The target is the bacterial copper chaperone CopZ.

Target sequence: MEKVKLNVKGMSCQHCVKAVESALEAIDGVSSVKVKLSSGTAVVLYDGAKTNVGALKAAINAQGYQAE

Starting antibody Fv, numbered sequentially along each chain: VH: EVKLQESGPSLVKPSQTLSLTCSVTGDSITSQRWSWIRQFPGNRLEYMGFVLSSGSTYYNPSLKSRISITRDTSKNQYYLDLNSVTTEDTAVYYCANGSLAYWGQGTTVTVSS VL: DIELTQSPATLSVTPGNSVSISCRASQSVYAIDDYHLLFWYQQKSHESPRLLIKYASELASGIPSRFSGSGSGTDFTLSINSVETEDLAVYFCQQASGFTRTFGGGTKLEIK

Here is the predicted structure of the unmutated complex.
């Protein structure tokens, strides 16, 4: 189980937070997600054998936000 | 607002397959993972597993040989099949979203002759 | 899997007094920064569980401030300050460190 902290630009409300959390939780291999609106970050606990940081970033980008 | 509703038979005979449906409204089932949880007499909760919109699943190892969770994205529904049931499978069955923040009302399933 | 043990199993309280419920994990619950992957639920009679506390200490939306959570590692506490009669329920802890979520056995809060 691996952990990554991503910077997420463009989130402005709790609806945005829930959208990002839900999108990340839909990825095979993601165990848990915490998104913080105040810091604009997403922390993801995941199985590196099933997914990777690139896929996590792509899922956030697909929601209309920038992941770094 | 996401709403979940379980449906299916309330009585199932031993050795048969328990089959339940969860209908989701207020969100697309492609947007996150969707879970099944059950609650036994005496209040104990057991996480059963989840399904992704892709059809990929995770099953609690205690149920792995008997459980199947599937979905139909066109109906915005997902399903639980539990094979070879015994009286020990008598419980309230809940569907819930991935974060376990939204739960259905629960449906009581009794396994009895 | 992480096994969660709650104590006490039953708790009786006079309205206005405060209570605490313990949840102990068989091994350390994962933390994301200061956010432990431990959650608390309230279940009233004939209802589904309701999320109270996220990440050990974060109050869920719409939950009264008399509820609070604390703890880290293996030891976690749900506190209810100035208990009200509507708080009659069973309370569960739940962890999400792995794919299999696990729940504590529950604590029944009774009102005197």
């Amino acid at each position: 189980m691996e952990k990554v902290k991503l910077n997420v630009k463009g989130m402005s409300c709790q609806h945005c937070v829930k959208a990002v959390e839900s999108a990340l939780e839909a990825i095979d291999g993601v165990s848990s997600v915490k998104v913080k609106l105040s810091s604009g970050t997403a922390v993801v606990l995941y199985d590196g054998a099933k997914t990777n940081v690139g896929a996590l970033k792509a899922a956030i980008n697909a929601q209309g936000y920038q992941a770094e | 607002e996401v709403k979940l509703q379980e449906s299916g038979p309330s009585l199932v005979k031993p050795s048969q397959t328990l089959s339940l449906t969860c209908s989701v409204t207020g969100d697309s089932i492609t947007s996150q993972r969707w879970s099944w949880i059950r609650q036994f007499p005496g209040n104990r909760l057991e996480y059963m597993g989840f399904v992704l919109s892709s059809g990929s699943t995770y099953y609690n190892p205690s149920l792995k040989s008997r459980i199947s969770i599937t979905r139909d994205t066109s109906k915005n529904q997902y399903y639980l099949d539990l094979n070879s049931v015994t009286t020990e499978d008598t419980a309230v069955y809940y569907c819930a979203n991935g974060s376990l923040a939204y739960w259905g009302q629960g449906t009581t399933v009794t396994v009895s002759s | 899997d992480i096994e969660l043990t709650q104590s006490p199993a039953t708790l009786s309280v006079t309205p206005g007094n405060s209570v605490s419920i313990s949840c102990r994990a068989s091994q350390s619950v994962y933390a994301i920064d200061d956010y432990h992957l431990l959650f608390w639920y309230q279940q009233k009679s004939h209802e589904s569980p309701r999320l109270l506390i996220k990440y050990a200490s974060e109050l869920a939306s719409g939950i009264p401030s008399r509820f609070s959570g604390s703890g880290s590692g293996t030891d976690f506490t749900l506190s209810i300050n100035s208990v009200e009669t509507e708080d009659l329920a069973v309370y569960f802890c739940q962890q999400a460190s792995g794919f299999t979520r696990t729940f504590g056995g529950g604590t029944k809060l009774e009102i005197k």

All structures and binding changes here are computed predictions, not laboratory measurements.

## Round 1: heavy 54

Does heavy S54N make a better binder than the starting design?

Result: No, the two are predicted to be on par. Neither serine nor asparagine at this CDR-H2 position makes steady contact with the target, so the starting design stays.

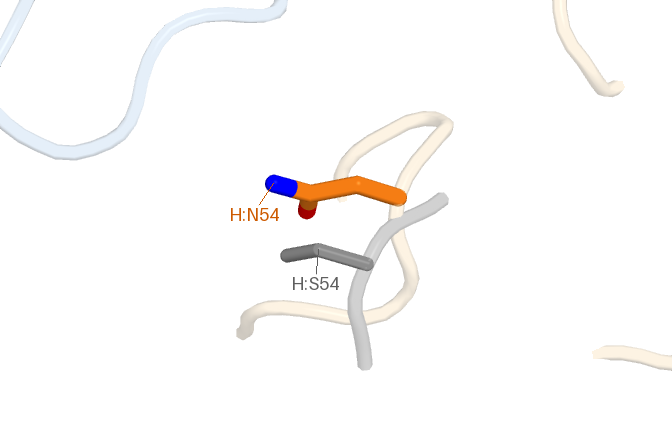
Heavy S54N, with the old side chain gray and the new one orange; target residues, blue in close-ups, are too distant to appear here. Each close-up shows one of several predicted models, with close polar atoms joined by dashes; some don't hold up in repeat predictions, and the text doesn't count them.

## Round 2: light 30, 35 and 55

Does light Y30E/Y35N/Y55L strengthen the hold on CopZ?

Result: No, predicted binding gets far weaker, and the swaps are dropped. Originally, light Tyr30 rests on target Leu45, light Tyr35 lies against target Lys34 and Lys36, and light Tyr55 touches target Lys34 and hydrogen-bonds to the Val33 backbone. The variant cannot be placed reliably, and no single swap can be blamed.

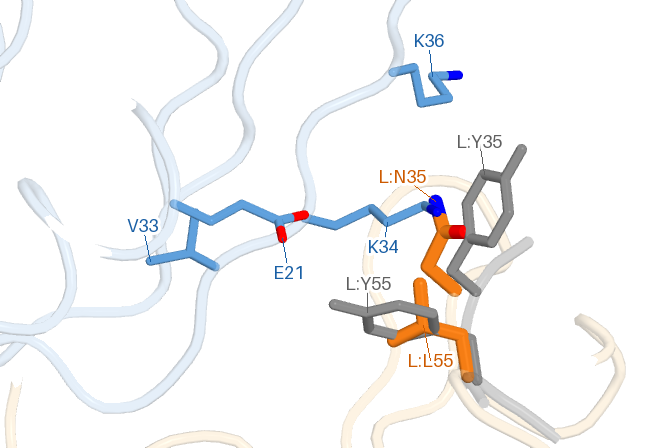
Light Y35N/Y55L laid onto the earlier pose, near target Glu21, Val33, Lys34 and Lys36.

## Round 3: heavy 33, light 30 and 33

What would you expect from heavy R33E with light Y30T/D33T?

Result: Expect much weaker binding; the starting design stays. The swaps replace heavy Arg33, which hydrogen-bonds to the backbone of target Glu25 and Val30, light Tyr30, which touches target Leu45, and light Asp33, which forms a salt bridge with target Lys5. The new pose is too uncertain to interpret.

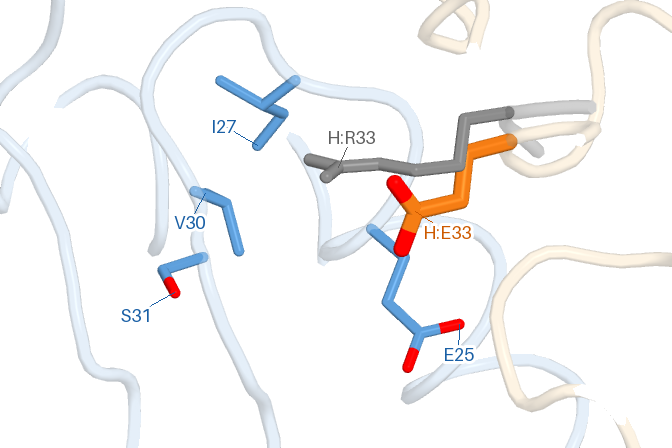
Heavy R33E laid onto the earlier pose, near target Glu25, Ile27, Val30 and Ser31.

## Round 4: heavy 53, light 35 and 60

Is the version with heavy S53V and light Y35D/A60D a better binder?

Result: Yes, it is predicted to bind better, and all three swaps carry forward. In CDR-L1, light Tyr35 only leans against target Lys34 and Lys36, whereas the negatively charged aspartate forms salt bridges with both. Heavy 53 and light 60 make no steady target contact before or after. Charge pairing is therefore the likely explanation, though Y35D is not tested alone.

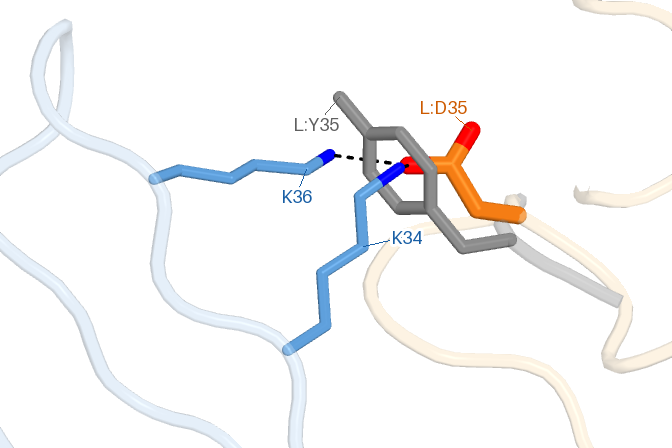
Light Y35D beside target Lys34 and Lys36.

## Round 5: light 96

Does light A96K tighten the grip on the target?

Result: No, predicted binding stays roughly where it was, and alanine is kept. This CDR-L3 residue hydrogen-bonds to target Ser32 through its own backbone, which either amino acid can supply.

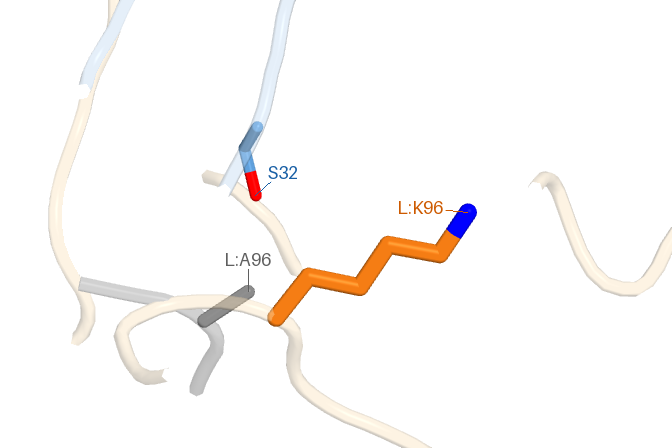
Light A96K beside target Ser32.

## Round 6: heavy 33

What should happen if heavy R33M is applied?

Result: Expect far weaker binding, so arginine stays in CDR-H1. Methionine is long and flexible, but its side chain cannot donate arginine's hydrogen bonds to the backbone of target Glu25 and Val30. No dependable pose emerges, suggesting that those bonds help anchor the antibody.

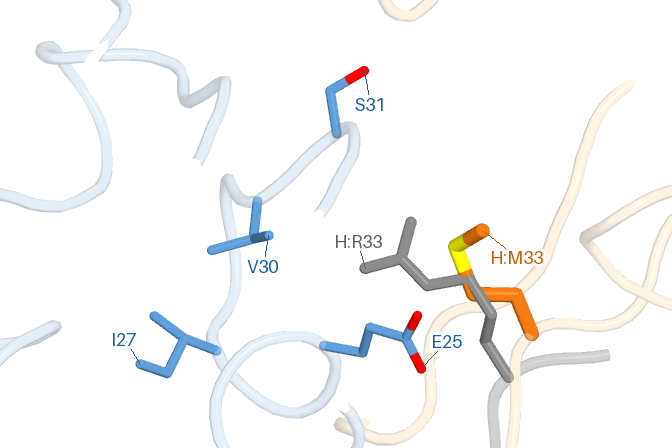
Heavy R33M with target Glu25, Ile27, Val30 and Ser31.

## Round 7: light 32

Does light I32L improve on the best design so far?

Result: Yes, it is the better binder in the prediction, and it is kept. In CDR-L1, isoleucine touches target Lys34 and Val43, while leucine also reaches target Lys3, Ser32 and Val33. Neighbouring light Asp33 now nestles against target Lys5. The two side chains are equal in size, so leucine's branching farther from the backbone probably fits these target strands better.

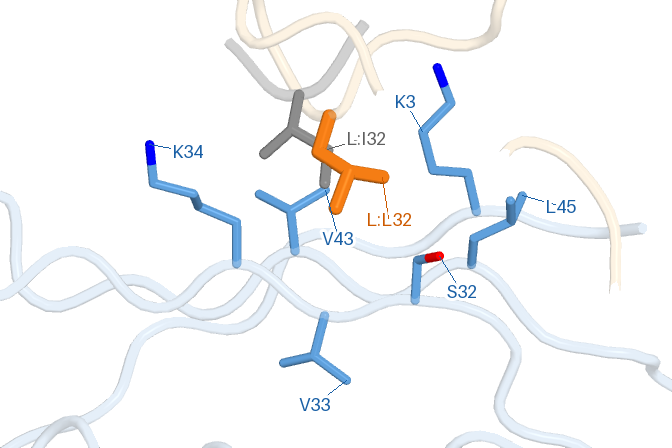
Light I32L among target Lys3, Ser32, Val33, Lys34, Val43 and Leu45.

## Round 8: light 32, 96 and 99

Does light L32P/A96E/F99L strengthen binding?

Result: No, modelled binding falls sharply, and the swaps are discarded. Light Pro32 reaches only target Lys3. Light Leu99 retains target Met1 and Ser31 but loses Gly29, Val30 and Asp47, which the phenylalanine ring covers. Light Ala31 and Tyr55 also lose hydrogen bonds.

These losses apparently outweigh the gains, which include a backbone hydrogen bond from light Glu96 to target Ser31 and a salt bridge from light Asp34 to target Lys36.

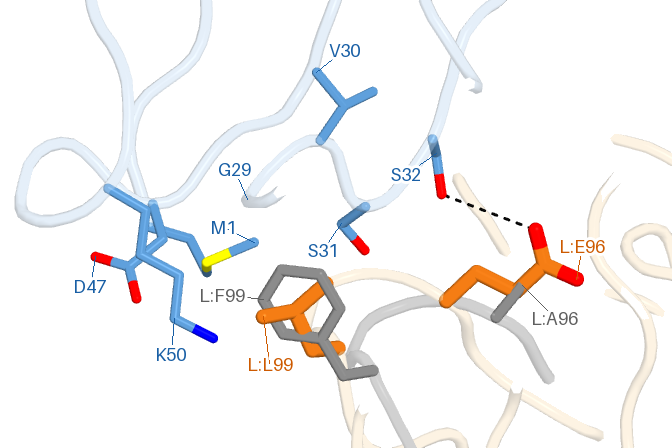
Light A96E/F99L with target residues including Met1, Gly29, Val30, Ser31, Ser32 and Asp47.

## Round 9: light 96

What would you expect from light A96K now that light Leu32 is in place?

Result: Expect roughly unchanged binding; alanine stays. The backbone bond to target Ser32 persists, and light Gly98 gains one to target Ser31 without evident benefit. The lysine side chain again finds no partner.

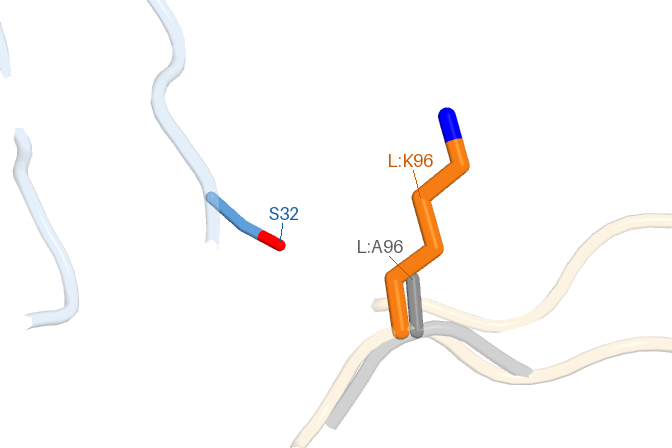
Light A96K next to target Ser32.

## Round 10: light 32

Does light L32P alone make a better binder?

Result: No, it is predicted to be poorer, so leucine remains. Proline merely grazes target Lys3 and gives up leucine's other contacts. Adjacent light Ala31 loses its backbone hydrogen bond to target Lys3, as in round 8, perhaps because proline's rigid ring reshapes the loop.

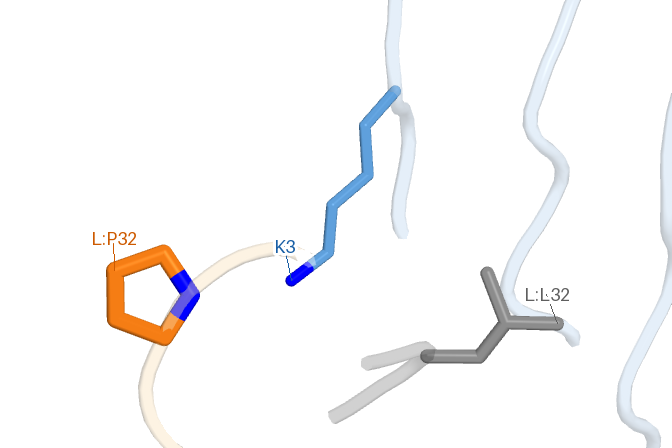
Light L32P near target Lys3, with the old binder laid onto the new pose.

## Round 11: heavy 33

Does heavy R33Q give a firmer hold?

Result: No, computed binding is far weaker, and arginine is retained. Glutamine only brushes target Glu25 and makes neither of arginine's hydrogen bonds. Despite small gains elsewhere, heavy Leu52 and Ser56 lose contact with target Ala26 and Asp28 respectively, and light Tyr55 loses its bond to target Val33. Polarity alone seems insufficient without arginine's reach and positive charge.

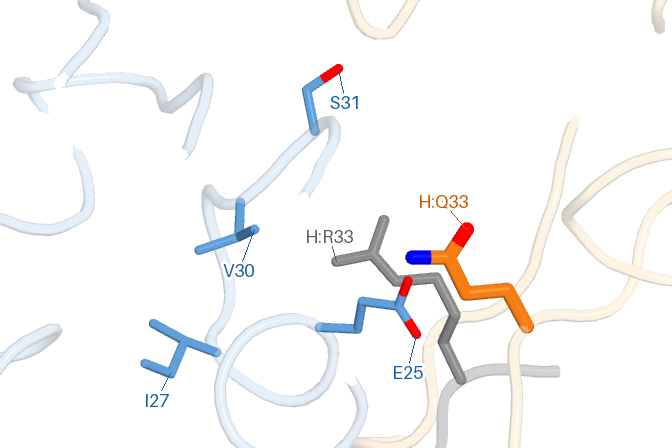
Heavy R33Q with target Glu25, Ile27, Val30 and Ser31.

## Round 12: heavy 52, light 32 and 35

What is likely to follow from heavy L52W with light L32V/D35S?

Result: Expect a large loss of binding; none of the swaps is kept. Heavy Trp52 extends leucine's contacts with target Ala26 and Asp28 to Ile27 and Gly29, and hydrogen-bonds to the target backbone at Glu25 and Ile27. However, light Val32 reaches only target Lys34 and Val43, and light Ser35 loses both salt bridges. The light-chain losses may dominate, but the tryptophan's own effect is unknown.

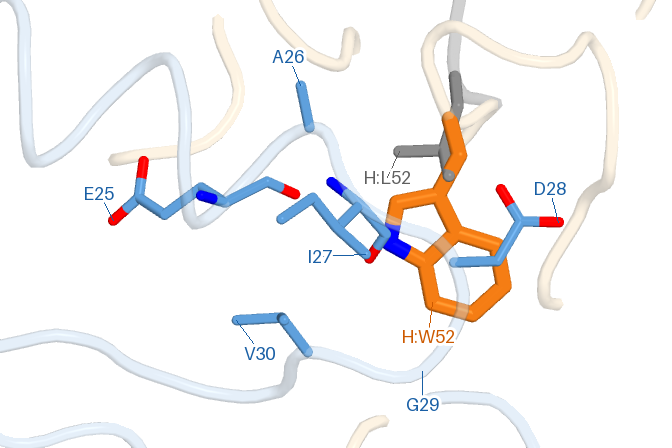
Heavy L52W against target Glu25 through Val30.

## Round 13: heavy 33, light 32 and 35

Does heavy R33M with light L32W/D35Q beat the best design so far?

Result: No, it is predicted to be much poorer and is set aside. Its pose is unreliable, so the new contacts are unknown. Heavy R33M could suffice to explain this, given round 6. In addition, light Gln35 lacks the charge to pair with target Lys34 and Lys36, and light Trp32 may be too bulky for leucine's place.

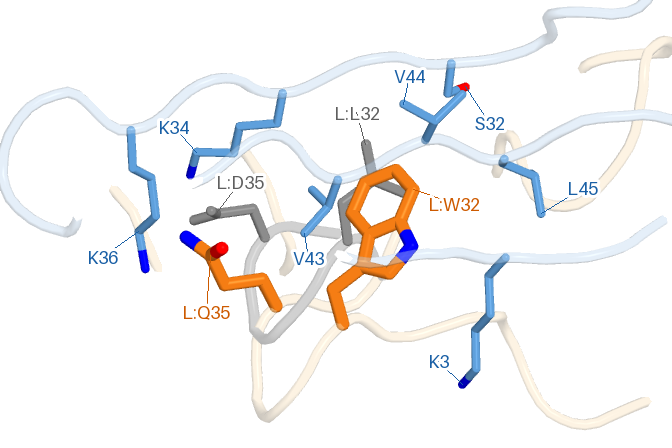
Light L32W/D35Q with target residues including Lys3, Lys34, Lys36 and Val43.

## Round 14: light 55

Does light Y55L alone strengthen the interaction?

Result: No, predicted binding gets far weaker, so tyrosine stays in CDR-L2. Leucine still touches target Lys34 but has no hydroxyl to bond with the backbone of target Val33. Heavy Leu52, heavy Ser56 and light Asp33 also lose packing contacts, and new hydrogen bonds to target Ser31 do not compensate. The tyrosine may help position the whole interface.

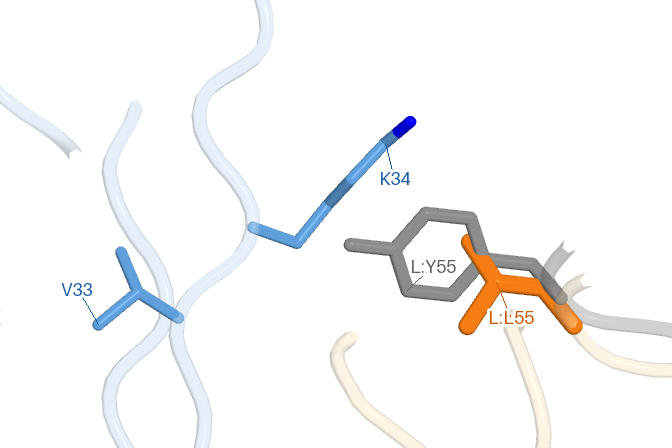
Light Y55L beside target Val33 and Lys34.

## Round 15: light 98

What would you expect from light G98N?

Result: Expect stronger binding, and the swap is kept. Both glycine and asparagine in CDR-L3 only skim target Met1 and Ser31, so local contacts do not explain the gain. Elsewhere, heavy Ser31 gains a backbone hydrogen bond to target Ser22, and light Tyr30 gains one to target Lys3 while leaving Leu45. Light Leu32 gains target Val4 and loses Ser32 and Val33. A small resettling of the interface may be responsible.

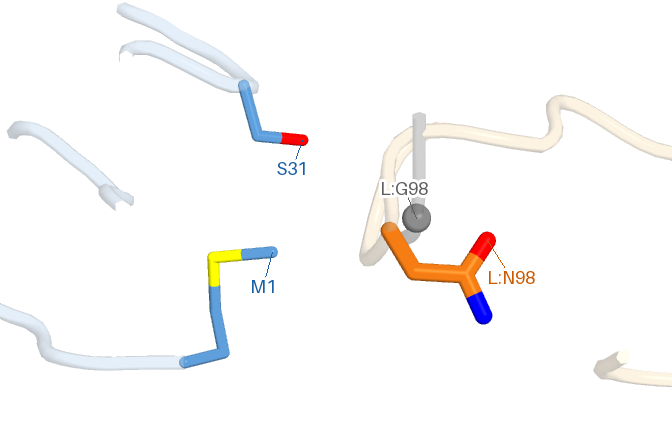
Light G98N near target Met1 and Ser31.

## What CopZ wants from a binder

The best design overall carries heavy S53V and light I32L/Y35D/A60D/G98N. It is predicted to bind far better than the start, with a confidently modelled interface.

Final sequence: VH: EVKLQESGPSLVKPSQTLSLTCSVTGDSITSQRWSWIRQFPGNRLEYMGFVLVSGSTYYNPSLKSRISITRDTSKNQYYLDLNSVTTEDTAVYYCANGSLAYWGQGTTVTVSS VL: DIELTQSPATLSVTPGNSVSISCRASQSVYALDDDHLLFWYQQKSHESPRLLIKYASELDSGIPSRFSGSGSGTDFTLSINSVETEDLAVYFCQQASNFTRTFGGGTKLEIK

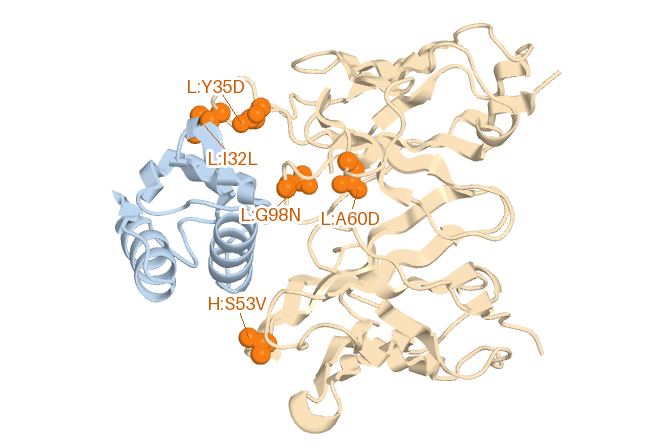
The final complex, with the target pale blue, the binder pale orange and side chains that differ from the start as orange spheres.

The predictions favor keeping heavy Arg33 and light Tyr55, whose side chains hydrogen-bond to the target's backbone. They also favor acidic residues facing the target's lysines: in the final model, light Asp33, Asp35 and Glu58 pair with the patch formed by target Lys5, Lys34 and Lys36.

For packing, leucine is the preferred side chain among those tried at light 32, beside target Val43. Light Phe99 spreads an aromatic ring over target Met1, Gly29 to Ser31 and Asp47, and light Arg101 hydrogen-bonds to target Ser31 and Ser32, although neither is tested alone. Asparagine is favored over glycine at light 98, possibly for indirect reasons, while heavy S54N and light A96K make little difference.

The predictions argue against replacing heavy Arg33 or light Tyr55, against proline at light 32 and, less certainly, against removing the charge at light 35.